# Design review of a minibinder against RNase III inhibitor

Target, RNase III inhibitor (possibly a single domain of it): MEIQLYRGDITTLHVDAIVNAANPSLLGGGGVDGAIHEAAGPSLLAACREVRAQRYPDGIPSGIAVATKAGALDAKWVIHTAAPNLALIKPNPKILSDCFVNSLYVAARHDAHSIAFPAIGAGAFGWEPQQVADIAHEAIERWIDTNKHISPIHKIVLVAHTDEVQAAFERAFGLDAIEEVAA

Starting binder: DDNDPDDEEELVVAFDKRLAELVAEARRTGDVAAAEKALEAHRDKLKAEKKFPDDEIDKVFRKKMRKLKRLFQ

Folding the sequences together gives this model.
């Protein structure tokens, strides 16, 4: 298993699965969600509307992950997951952990060999970046320990779009950020 | 089997989470029969939750039980 920390724009990566820190509505939003929709183009929103119509008419529950095709992104899949919004409910670290864990299982089901994560919850949903990074580290390490012999995933990229998220991921994973994803 | 688009993705994930734990434990202990029994118990727990139809649970369960047995052949 290879884990990398990338400082940059998640929408420019070449990976099998890109995780979206999604609005629970699946209809787009600000931050990384808005950037992913803009880069993927209108087919991403159309796929999200199909997921709403067929499976989640009220939007996705926090911690659940769902896959769509990735549109114009250099990926096969976008995996949408929503953190608990701390403006609306009290923090439950288990549900944020589930955002990472469920995204890995959904990606594996779709035969992804590589996956890229933003700092899920660290933006408008109010989670502190260091808390997000610590939860991500624990969740990913536990998933690797249980899944490394049966999962197709062999590369995980943590993506930091700000200095604060970069520092949080560096501390949590014991990694240095790179500005070019290694082949 | 594992990526059948007719299978409910949330249900498949619930099974895959449990399966991964049971495989990791069986690799450590050598007790595959305990893993099979635990997977049956997981099926029964999911049925008791009433979130998914029993026939959908059984369909996914049969696929995951076959996978478990193949991994230890």
């Amino acid at each position: 298993m290879e884990i990398q920390l990338y400082r940059g724009d998640i929408t420019t990566l070449h990976v099998d699965a890109i995780v979206n820190a999604a609005n629970p509505s699946l209809l787009g939003g600000g931050g990384v969600d808005g950037a992913i929709h803009e880069a993927a183009g209108p087919s991403l929103l159309a796929a999200c509307r199909e997921v709403r119509a067929q499976r989640y008419p009220d939007g996705i529950p926090s911690g659940i992950a769902v896959a769509t095709k990735a549109g114009a992104l250099d990926a096969k899949w976008v995996i949408h997951t929503a953190a608990p919004n701390l403006a609306l409910i009290k923090p439950n670290p288990k549900i944020l952990s589930d955002c990472f864990v469920n995204s890995l299982y959904v990606a594996a089901r779709h035969d992804a060999h590589s996956i890229a994560f933003p700092a899920i919850g660290a933006g408008a949903f109010g989670w502190e970046p260091q808390q997000v990074a610590d939860i991500a580290h624990e969740a990913i390490e536990r998933w690797i320990d249980t899944n490394k012999h049966i999962s197709p995933i062999h590369k995980i990229v943590l993506v930091a779009h700000t200095d604060e998220v970069q520092a949080a991921f560096e501390r949590a994973f014991g990694l240095d950020a790179i500005e070019e994803v290694a082949a | 089997d594992d990526n059948d688009p007719d299978d409910e993705e949330e249900l498949v994930v619930a099974f895959d989470k449990r399966l991964a734990e049971l495989v990791a434990e069986a690799r450590r202990t050598g007790d595959v029969a305990a893993a099979e029994k635990a997977l049956e118990a997981h099926r029964d727990k999911l049925k008791a939750e009433k979130k998914f139809p029993d026939d959908e649970i059984d369909k996914v369960f049969r696929k995951k039980m076959r996978k478990l047995k193949r991994l230890f052949q």

Every structure and effect on binding described here is a model's prediction, presumably a fair guess, and none has been measured.

Candidate 1. The starting binder, which is the first working design, receives two edits in helix 1: V to I at position 23 and R to V at position 27. V23 only grazes the target's I150, while R27 lies against the target's H149. The pair is predicted to impair binding severely and is not kept. The model can no longer place the binder reliably. A short valine probably cannot reach H149 as arginine does, although the added bulk at position 23 could also contribute.

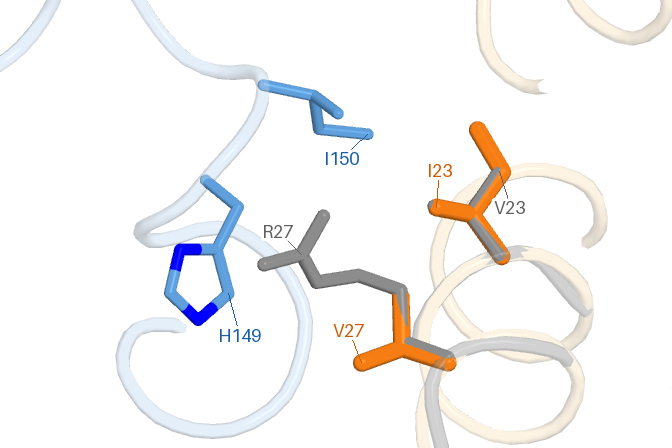
The edits R to V at position 27 and V to I at position 23 near H149 and I150, with old side chains gray, new ones orange and target residues blue. Here and below, any dashes link polar atoms that lie close in one sampled model; some don't hold up in repeat predictions, and the text doesn't count them.

Candidate 2. The edits are E to Q at position 9 and A to S at position 24, both in helix 1. E9 forms a salt bridge with the target's R109, hydrogen bonds to its H110 and A67 backbone, and rests against its V106 and R109. A24 just brushes the target's T146. Together the edits are expected to reduce affinity sharply, and the working design stays. No dependable binding geometry emerges. Glutamine keeps the shape of glutamate but lacks its charge, so the lost salt bridge is the likelier cause, though the serine is not tested separately.

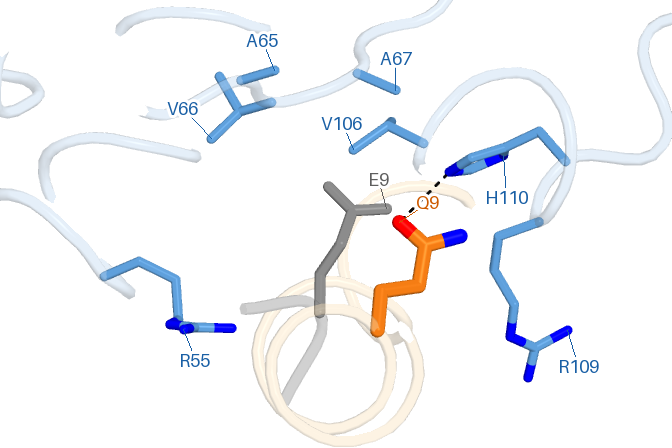
The edit E to Q at position 9, with target residues including A67, V106, R109 and H110.

Candidate 3. Two acidic residues in the binder's N-terminal loop change, D to N at position 2 and E to K at position 8. D2 makes glancing contact with the target's R109, and E8 with its R55. The combination is predicted to destabilize the complex and is set aside. Neither new residue keeps a consistent contact with the target. Removing one negative charge and reversing another plausibly makes the loop a poorer match for these arginines.

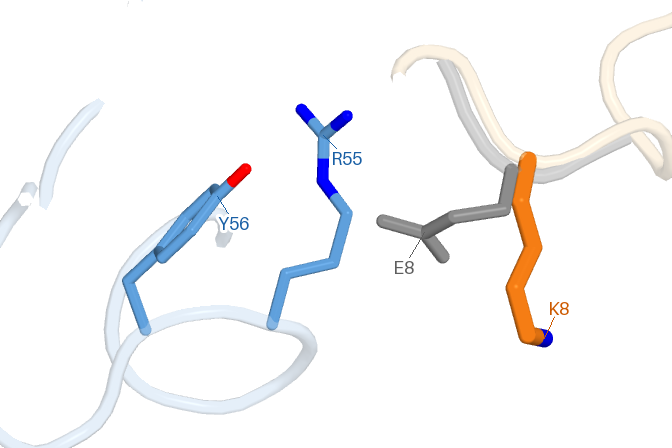
The edit E to K at position 8, with the target's R55 and Y56.

Candidate 4. The only edit is E to I at position 8, where the glutamate skims the target's R55. Predicted affinity is essentially unchanged, and the working design stays as it is. The isoleucine skims R55 too. This suggests that the glutamate gains little from its charge here, since a hydrophobic side chain serves about as well.

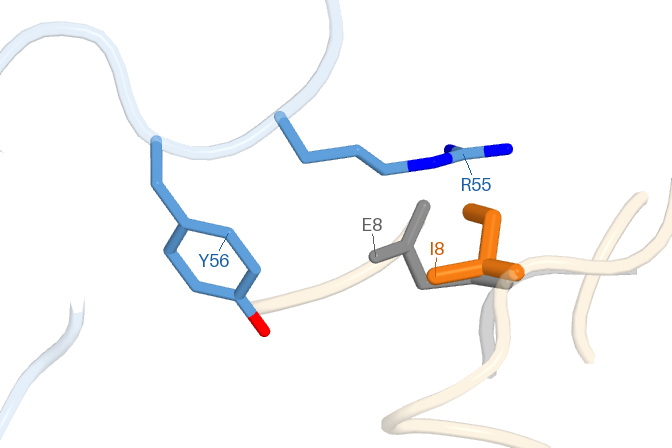
The edit E to I at position 8, with the target's R55 and Y56.

Candidate 5. This candidate combines D to E at position 4, in the N-terminal loop, with R to T at position 27. D4 has a backbone hydrogen bond with the target's R109, and R27 leans on its H149. A large loss of affinity is expected, so both edits are dropped. The binder's placement becomes uncertain. The edit at position 4 preserves the charge and only lengthens the side chain, so suspicion falls more on shortening R27, a feature shared with candidate 1.

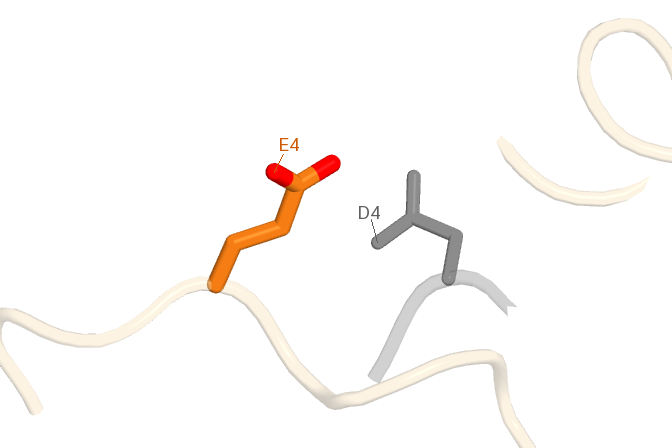
The edit D to E at position 4, with no target residue near enough to be drawn.

Candidate 6. The edit is E to L at position 9, the glutamate that engages the target's A67, V106, R109 and H110. It is predicted to destabilize the complex greatly and is not adopted. The model finds no convincing arrangement of the two proteins. Leucine could supply nonpolar contact with V106, but its side chain offers neither charge nor hydrogen bonds. Taken with the glutamine of candidate 2, the result suggests that this site needs a carboxylate.

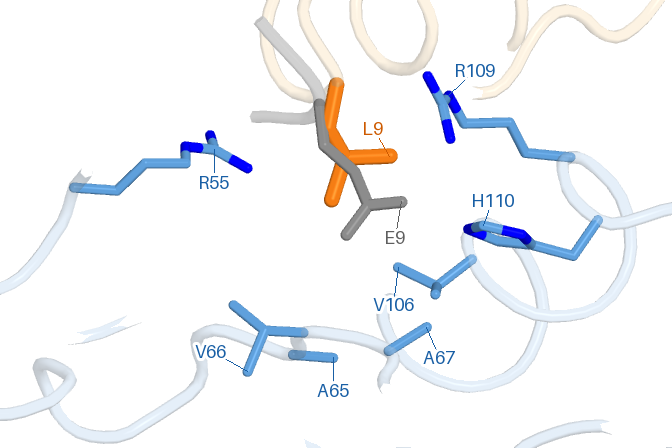
The edit E to L at position 9, with target residues including A67, V106, R109 and H110.

Candidate 7. In the middle of helix 1, the edit is A to V at position 20. The alanine's methyl group sits against the target's Y105. Binding is predicted to be badly impaired, and the working design keeps its alanine. No trustworthy complex is obtained with valine. The helix probably lies too close to Y105 to admit a branched side chain, and valine is also less favorable than alanine within a helix.

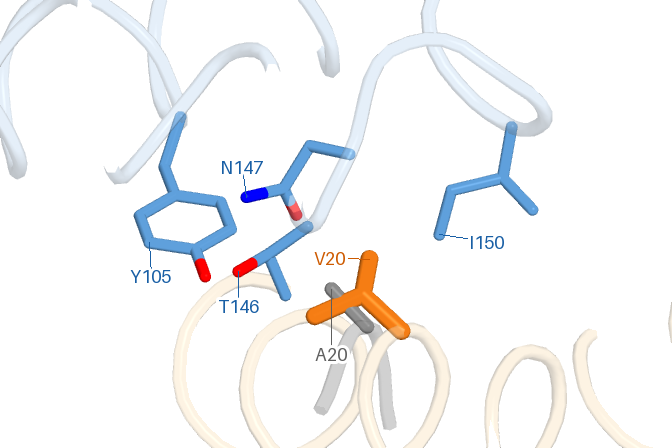
The edit A to V at position 20, with the target's Y105, T146, N147 and I150.

Candidate 8. The edits are N to D at position 3, in the loop, and D to T at position 16, in helix 1. N3 lightly contacts the target's R109, and D16 rests on its Y105. The pair is expected to reduce affinity and is not carried forward. Both new residues keep those contacts, but others shift. The binder's P5 gains a backbone hydrogen bond with R109, and its V13 and V23 settle against the target's V106 and I150, respectively. Meanwhile the binder's E9 loses its salt bridge and packing with R109, and its E10 loses a hydrogen bond to the target's Y56. These losses seem to outweigh the gains, though which edit causes them is unclear.

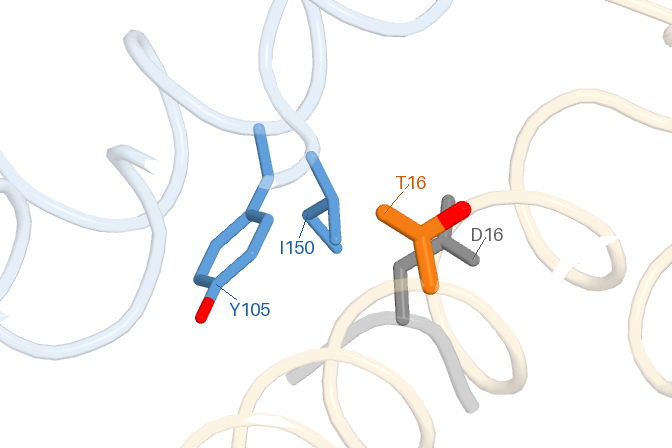
The edit D to T at position 16, with the target's Y105 and I150.

Candidate 9. Two side chains are trimmed, E to A at position 8 and V to A at position 13. E8 is at the fringe of the target's R55, while V13, in helix 1, sits against its Y105. The complex is predicted to be strongly destabilized, and the working design is retained. The model cannot settle on a binding mode. Because position 8 tolerates the loss of its charge in candidate 4, the more likely problem is the missing hydrophobic bulk at position 13.

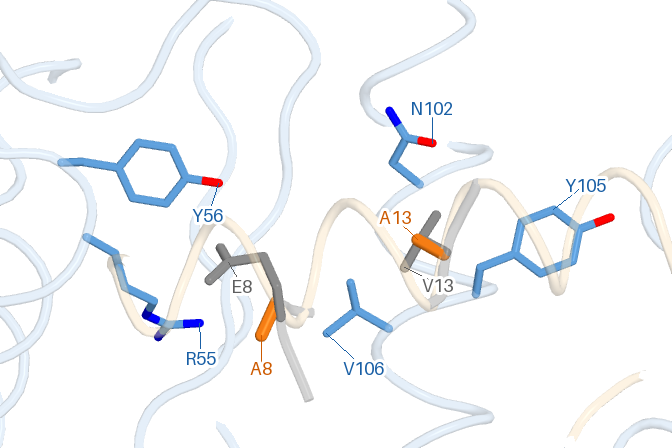
The edits V to A at position 13 and E to A at position 8, with the target's R55, Y56, N102, Y105 and V106.

Candidate 10. The edit is P to N at position 5, a loop residue in marginal contact with the target's R109. It is expected to leave affinity about the same and is not taken up. The asparagine's contact is equally marginal. Elsewhere, the binder's D4 gains a salt bridge with R109, while its D16 loses contact with the target's Y105. Removing the proline may let the loop rearrange, with no net benefit.

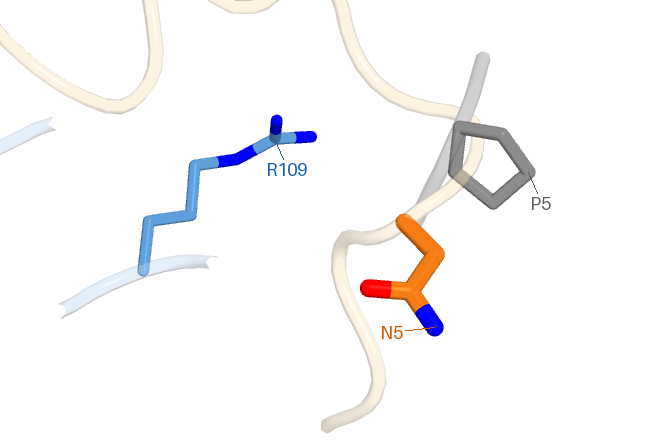
The edit P to N at position 5, with the target's R109.

Candidate 11. In helix 3, the edit is K to R at position 67, where the lysine has no lasting contact with the target. This is predicted to improve binding, and the candidate becomes the working design. The arginine hydrogen bonds to the backbone of the target's I150, a loop residue already contacted by the binder's L71. Arginine's longer reach and multiple donors probably allow a bond that lysine does not sustain, with the same positive charge.

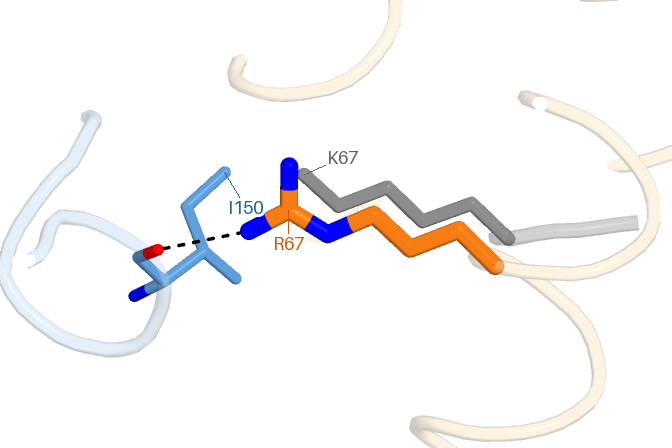
The edit K to R at position 67, with the target's I150.

Candidate 12. The next edit is R to Y at position 67, replacing the arginine bonded to the target's I150 backbone. Affinity is expected to fall steeply, so the arginine stays. The predicted complex is too uncertain to show contacts. The lost hydrogen bond is unlikely to be the whole explanation, because the earlier lysine also lacks it. A rigid aromatic ring may fit poorly here, or the positive charge may matter in itself.

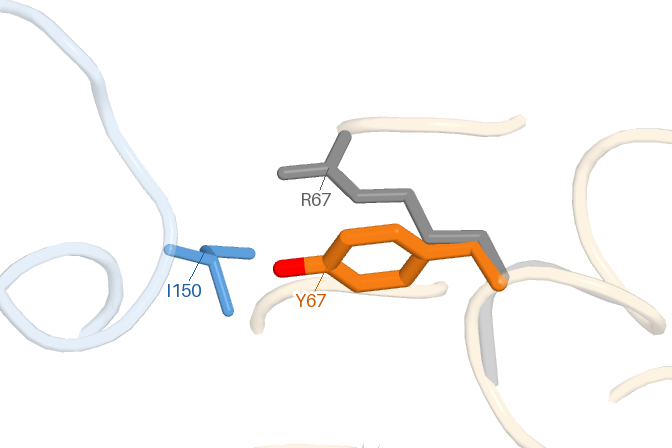
The edit R to Y at position 67, with the target's I150.

Candidate 13. The edit is E to D at position 8, shortening the loop side chain that brushes the target's R55. It is expected to enhance affinity and joins R67 in the working design. The aspartate forms a salt bridge with R55. The shorter, less flexible side chain probably holds its carboxylate in a better place. This fits the neutral result with isoleucine, which removes a charge that is not yet well paired.

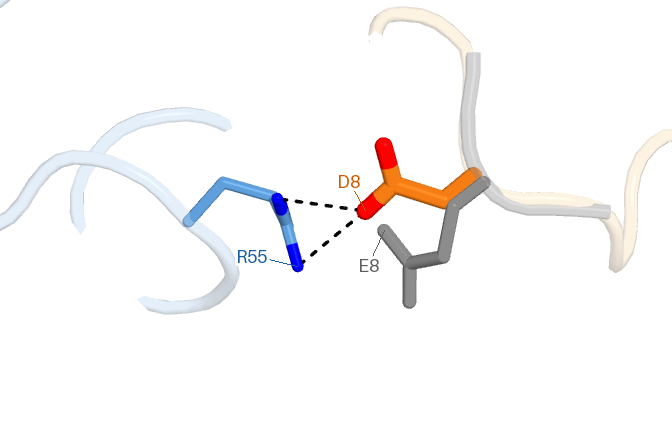
The edit E to D at position 8, with the target's R55.

Candidate 14. The edits are D to S at position 7 and F to L at position 52, both in loops. In the working design, D7 has a backbone hydrogen bond with the target's R109, and F52 makes no persistent target contact. The pair is predicted to impair binding greatly and is discarded. S7 only grazes R109, L52 remains off the interface, and the binder's A20 loses contact with the target's Y105. Serine may alter the loop's shape or weaken its attraction to R109, while leucine may disturb the binder's own packing. The contacts cannot distinguish these explanations.

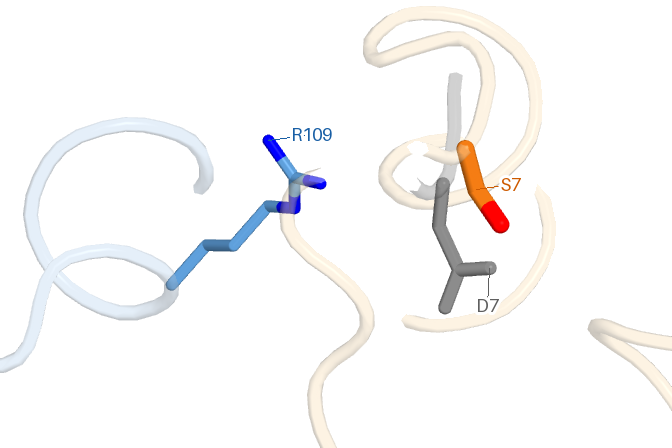
The edit D to S at position 7, with the target's R109.

Candidate 15. The edit is A to I at position 20, where helix 1 meets the ring of the target's Y105. The model predicts a heavily destabilized complex, and the working design is unchanged. As with valine, the binder has no well-defined position. Both residues branch close to the backbone, which supports the inference that this spot has little room and gains nothing from extra hydrophobic bulk.

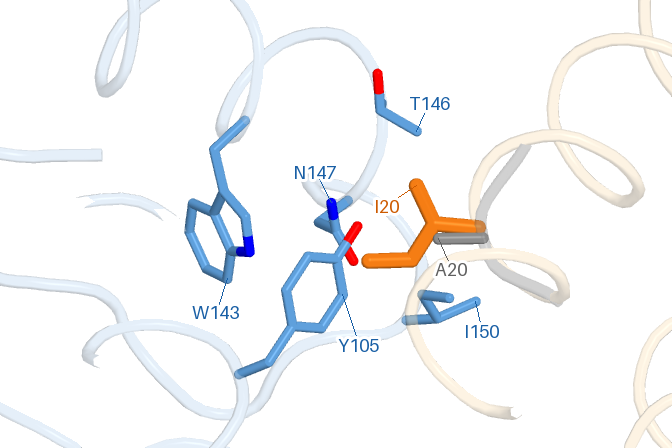
The edit A to I at position 20, with the target's Y105, W143, T146, N147 and I150.

Candidate 16. This candidate pairs D to Y at position 4 with V to T at position 12. D4 bonds through its backbone to the target's R109, and V12, in helix 1, lies along the same arginine. Reduced affinity is expected, and neither edit is kept. Y4 instead hydrogen bonds to the target's K69 backbone and nestles against its K69, W77 and H110. T12 still contacts R109, and the binder's E10 gains a salt bridge with the target's R55. The new contacts may fail to compensate for drawing position 4 away from R109, or for making position 12 more polar.

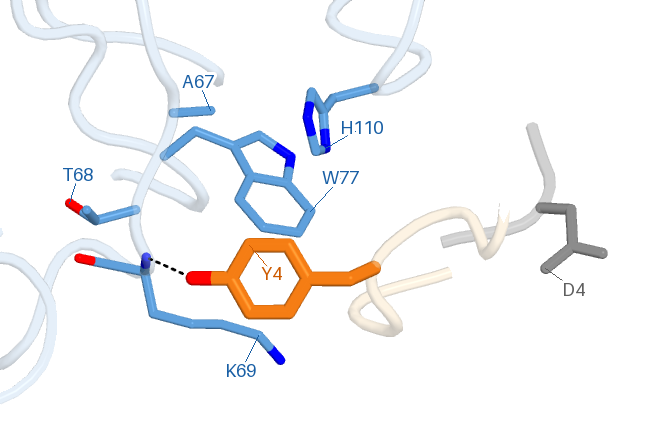
The edit D to Y at position 4, with the target's A67, T68, K69, W77 and H110.

Candidate 17. The edits are P to S at position 5 and K to R at position 17. P5 is at the edge of the target's R109, while K17, in helix 1, hydrogen bonds to its N102 and lies across its Y105. Together they are predicted to stabilize the complex, and both enter the working design. R17 keeps the lysine's contacts and adds a salt bridge with the target's D98, despite approaching the like charge of its K94. S5 still only brushes R109, but the binder's D4 gains a salt bridge with it. That bridge also appears in candidate 10 without net benefit, which points toward R17 as the main contributor, though neither edit is tested alone.

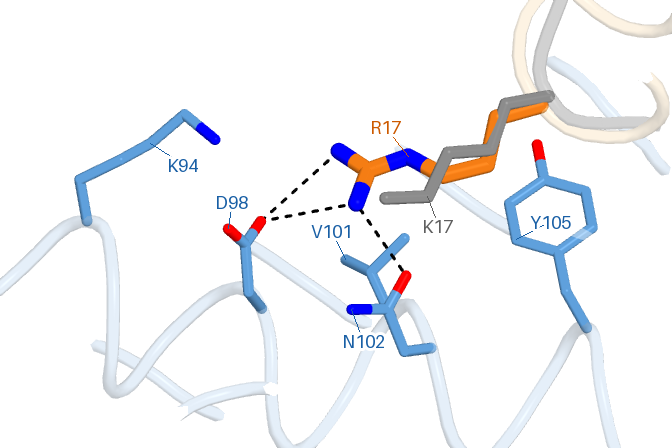
The edit K to R at position 17, with the target's K94, D98, V101, N102 and Y105.

Candidate 18. The edit is R to T at position 27, where the arginine rests against the target's H149. It is expected to reduce affinity greatly and is not retained. The threonine has no stable target contact, and the binder's distant D4 loses its salt bridge with the target's R109. A long side chain here may steady the whole of helix 1. This single edit also suggests that losing R27 could be enough to explain candidates 1 and 5.

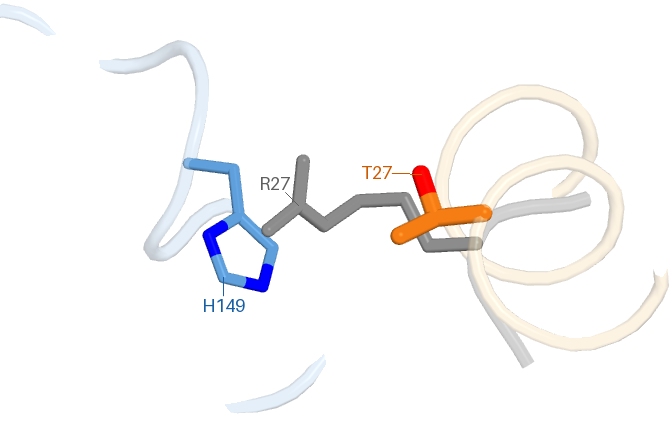
The edit R to T at position 27, with the target's H149.

The best design overall is candidate 17, which carries P to S at position 5, E to D at position 8, K to R at position 17 and K to R at position 67. It is predicted to bind far better than the starting binder, with a confidently modelled interface.

Final binder: DDNDSDDDEELVVAFDRRLAELVAEARRTGDVAAAEKALEAHRDKLKAEKKFPDDEIDKVFRKKMRRLKRLFQ

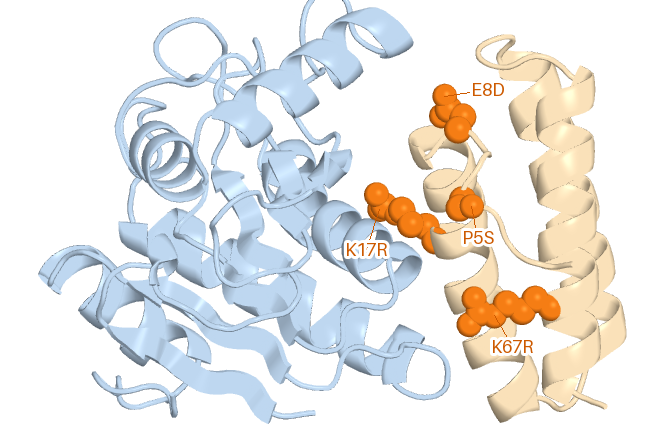
The whole final complex, with the target pale blue, the binder pale orange and the side chains that differ from the start as orange spheres.

The predictions favor an acidic N-terminal region facing the target's R55 and R109. Binder position 9 appears to need glutamate for its network with the target's A67, R109 and H110, and position 8 does best with aspartate beside R55. The binder's D4 and D7 both engage R109, and its E10 meets the target's Y56 and I64. These are worth preserving, although the evidence for positions 4 and 7 comes only from paired edits and position 10 is untested.

Along helix 1, the predictions favor a close nonpolar fit: valines at positions 12 and 13 against the target's R109, Y105 and V106, and alanines at positions 20 and 24 against its Y105 and T146. Of these, only the alanine at position 20 is supported by single edits. Arginine is favored where reach matters, at position 17 toward the target's D98 and N102, at position 27 against its H149, and at position 67 toward its I150, alongside the binder's L71. The predictions argue against an uncharged residue at position 9, branching at position 20, a short side chain at position 27 and tyrosine at position 67, and more tentatively against trimming position 13 or placing a positive charge at position 8.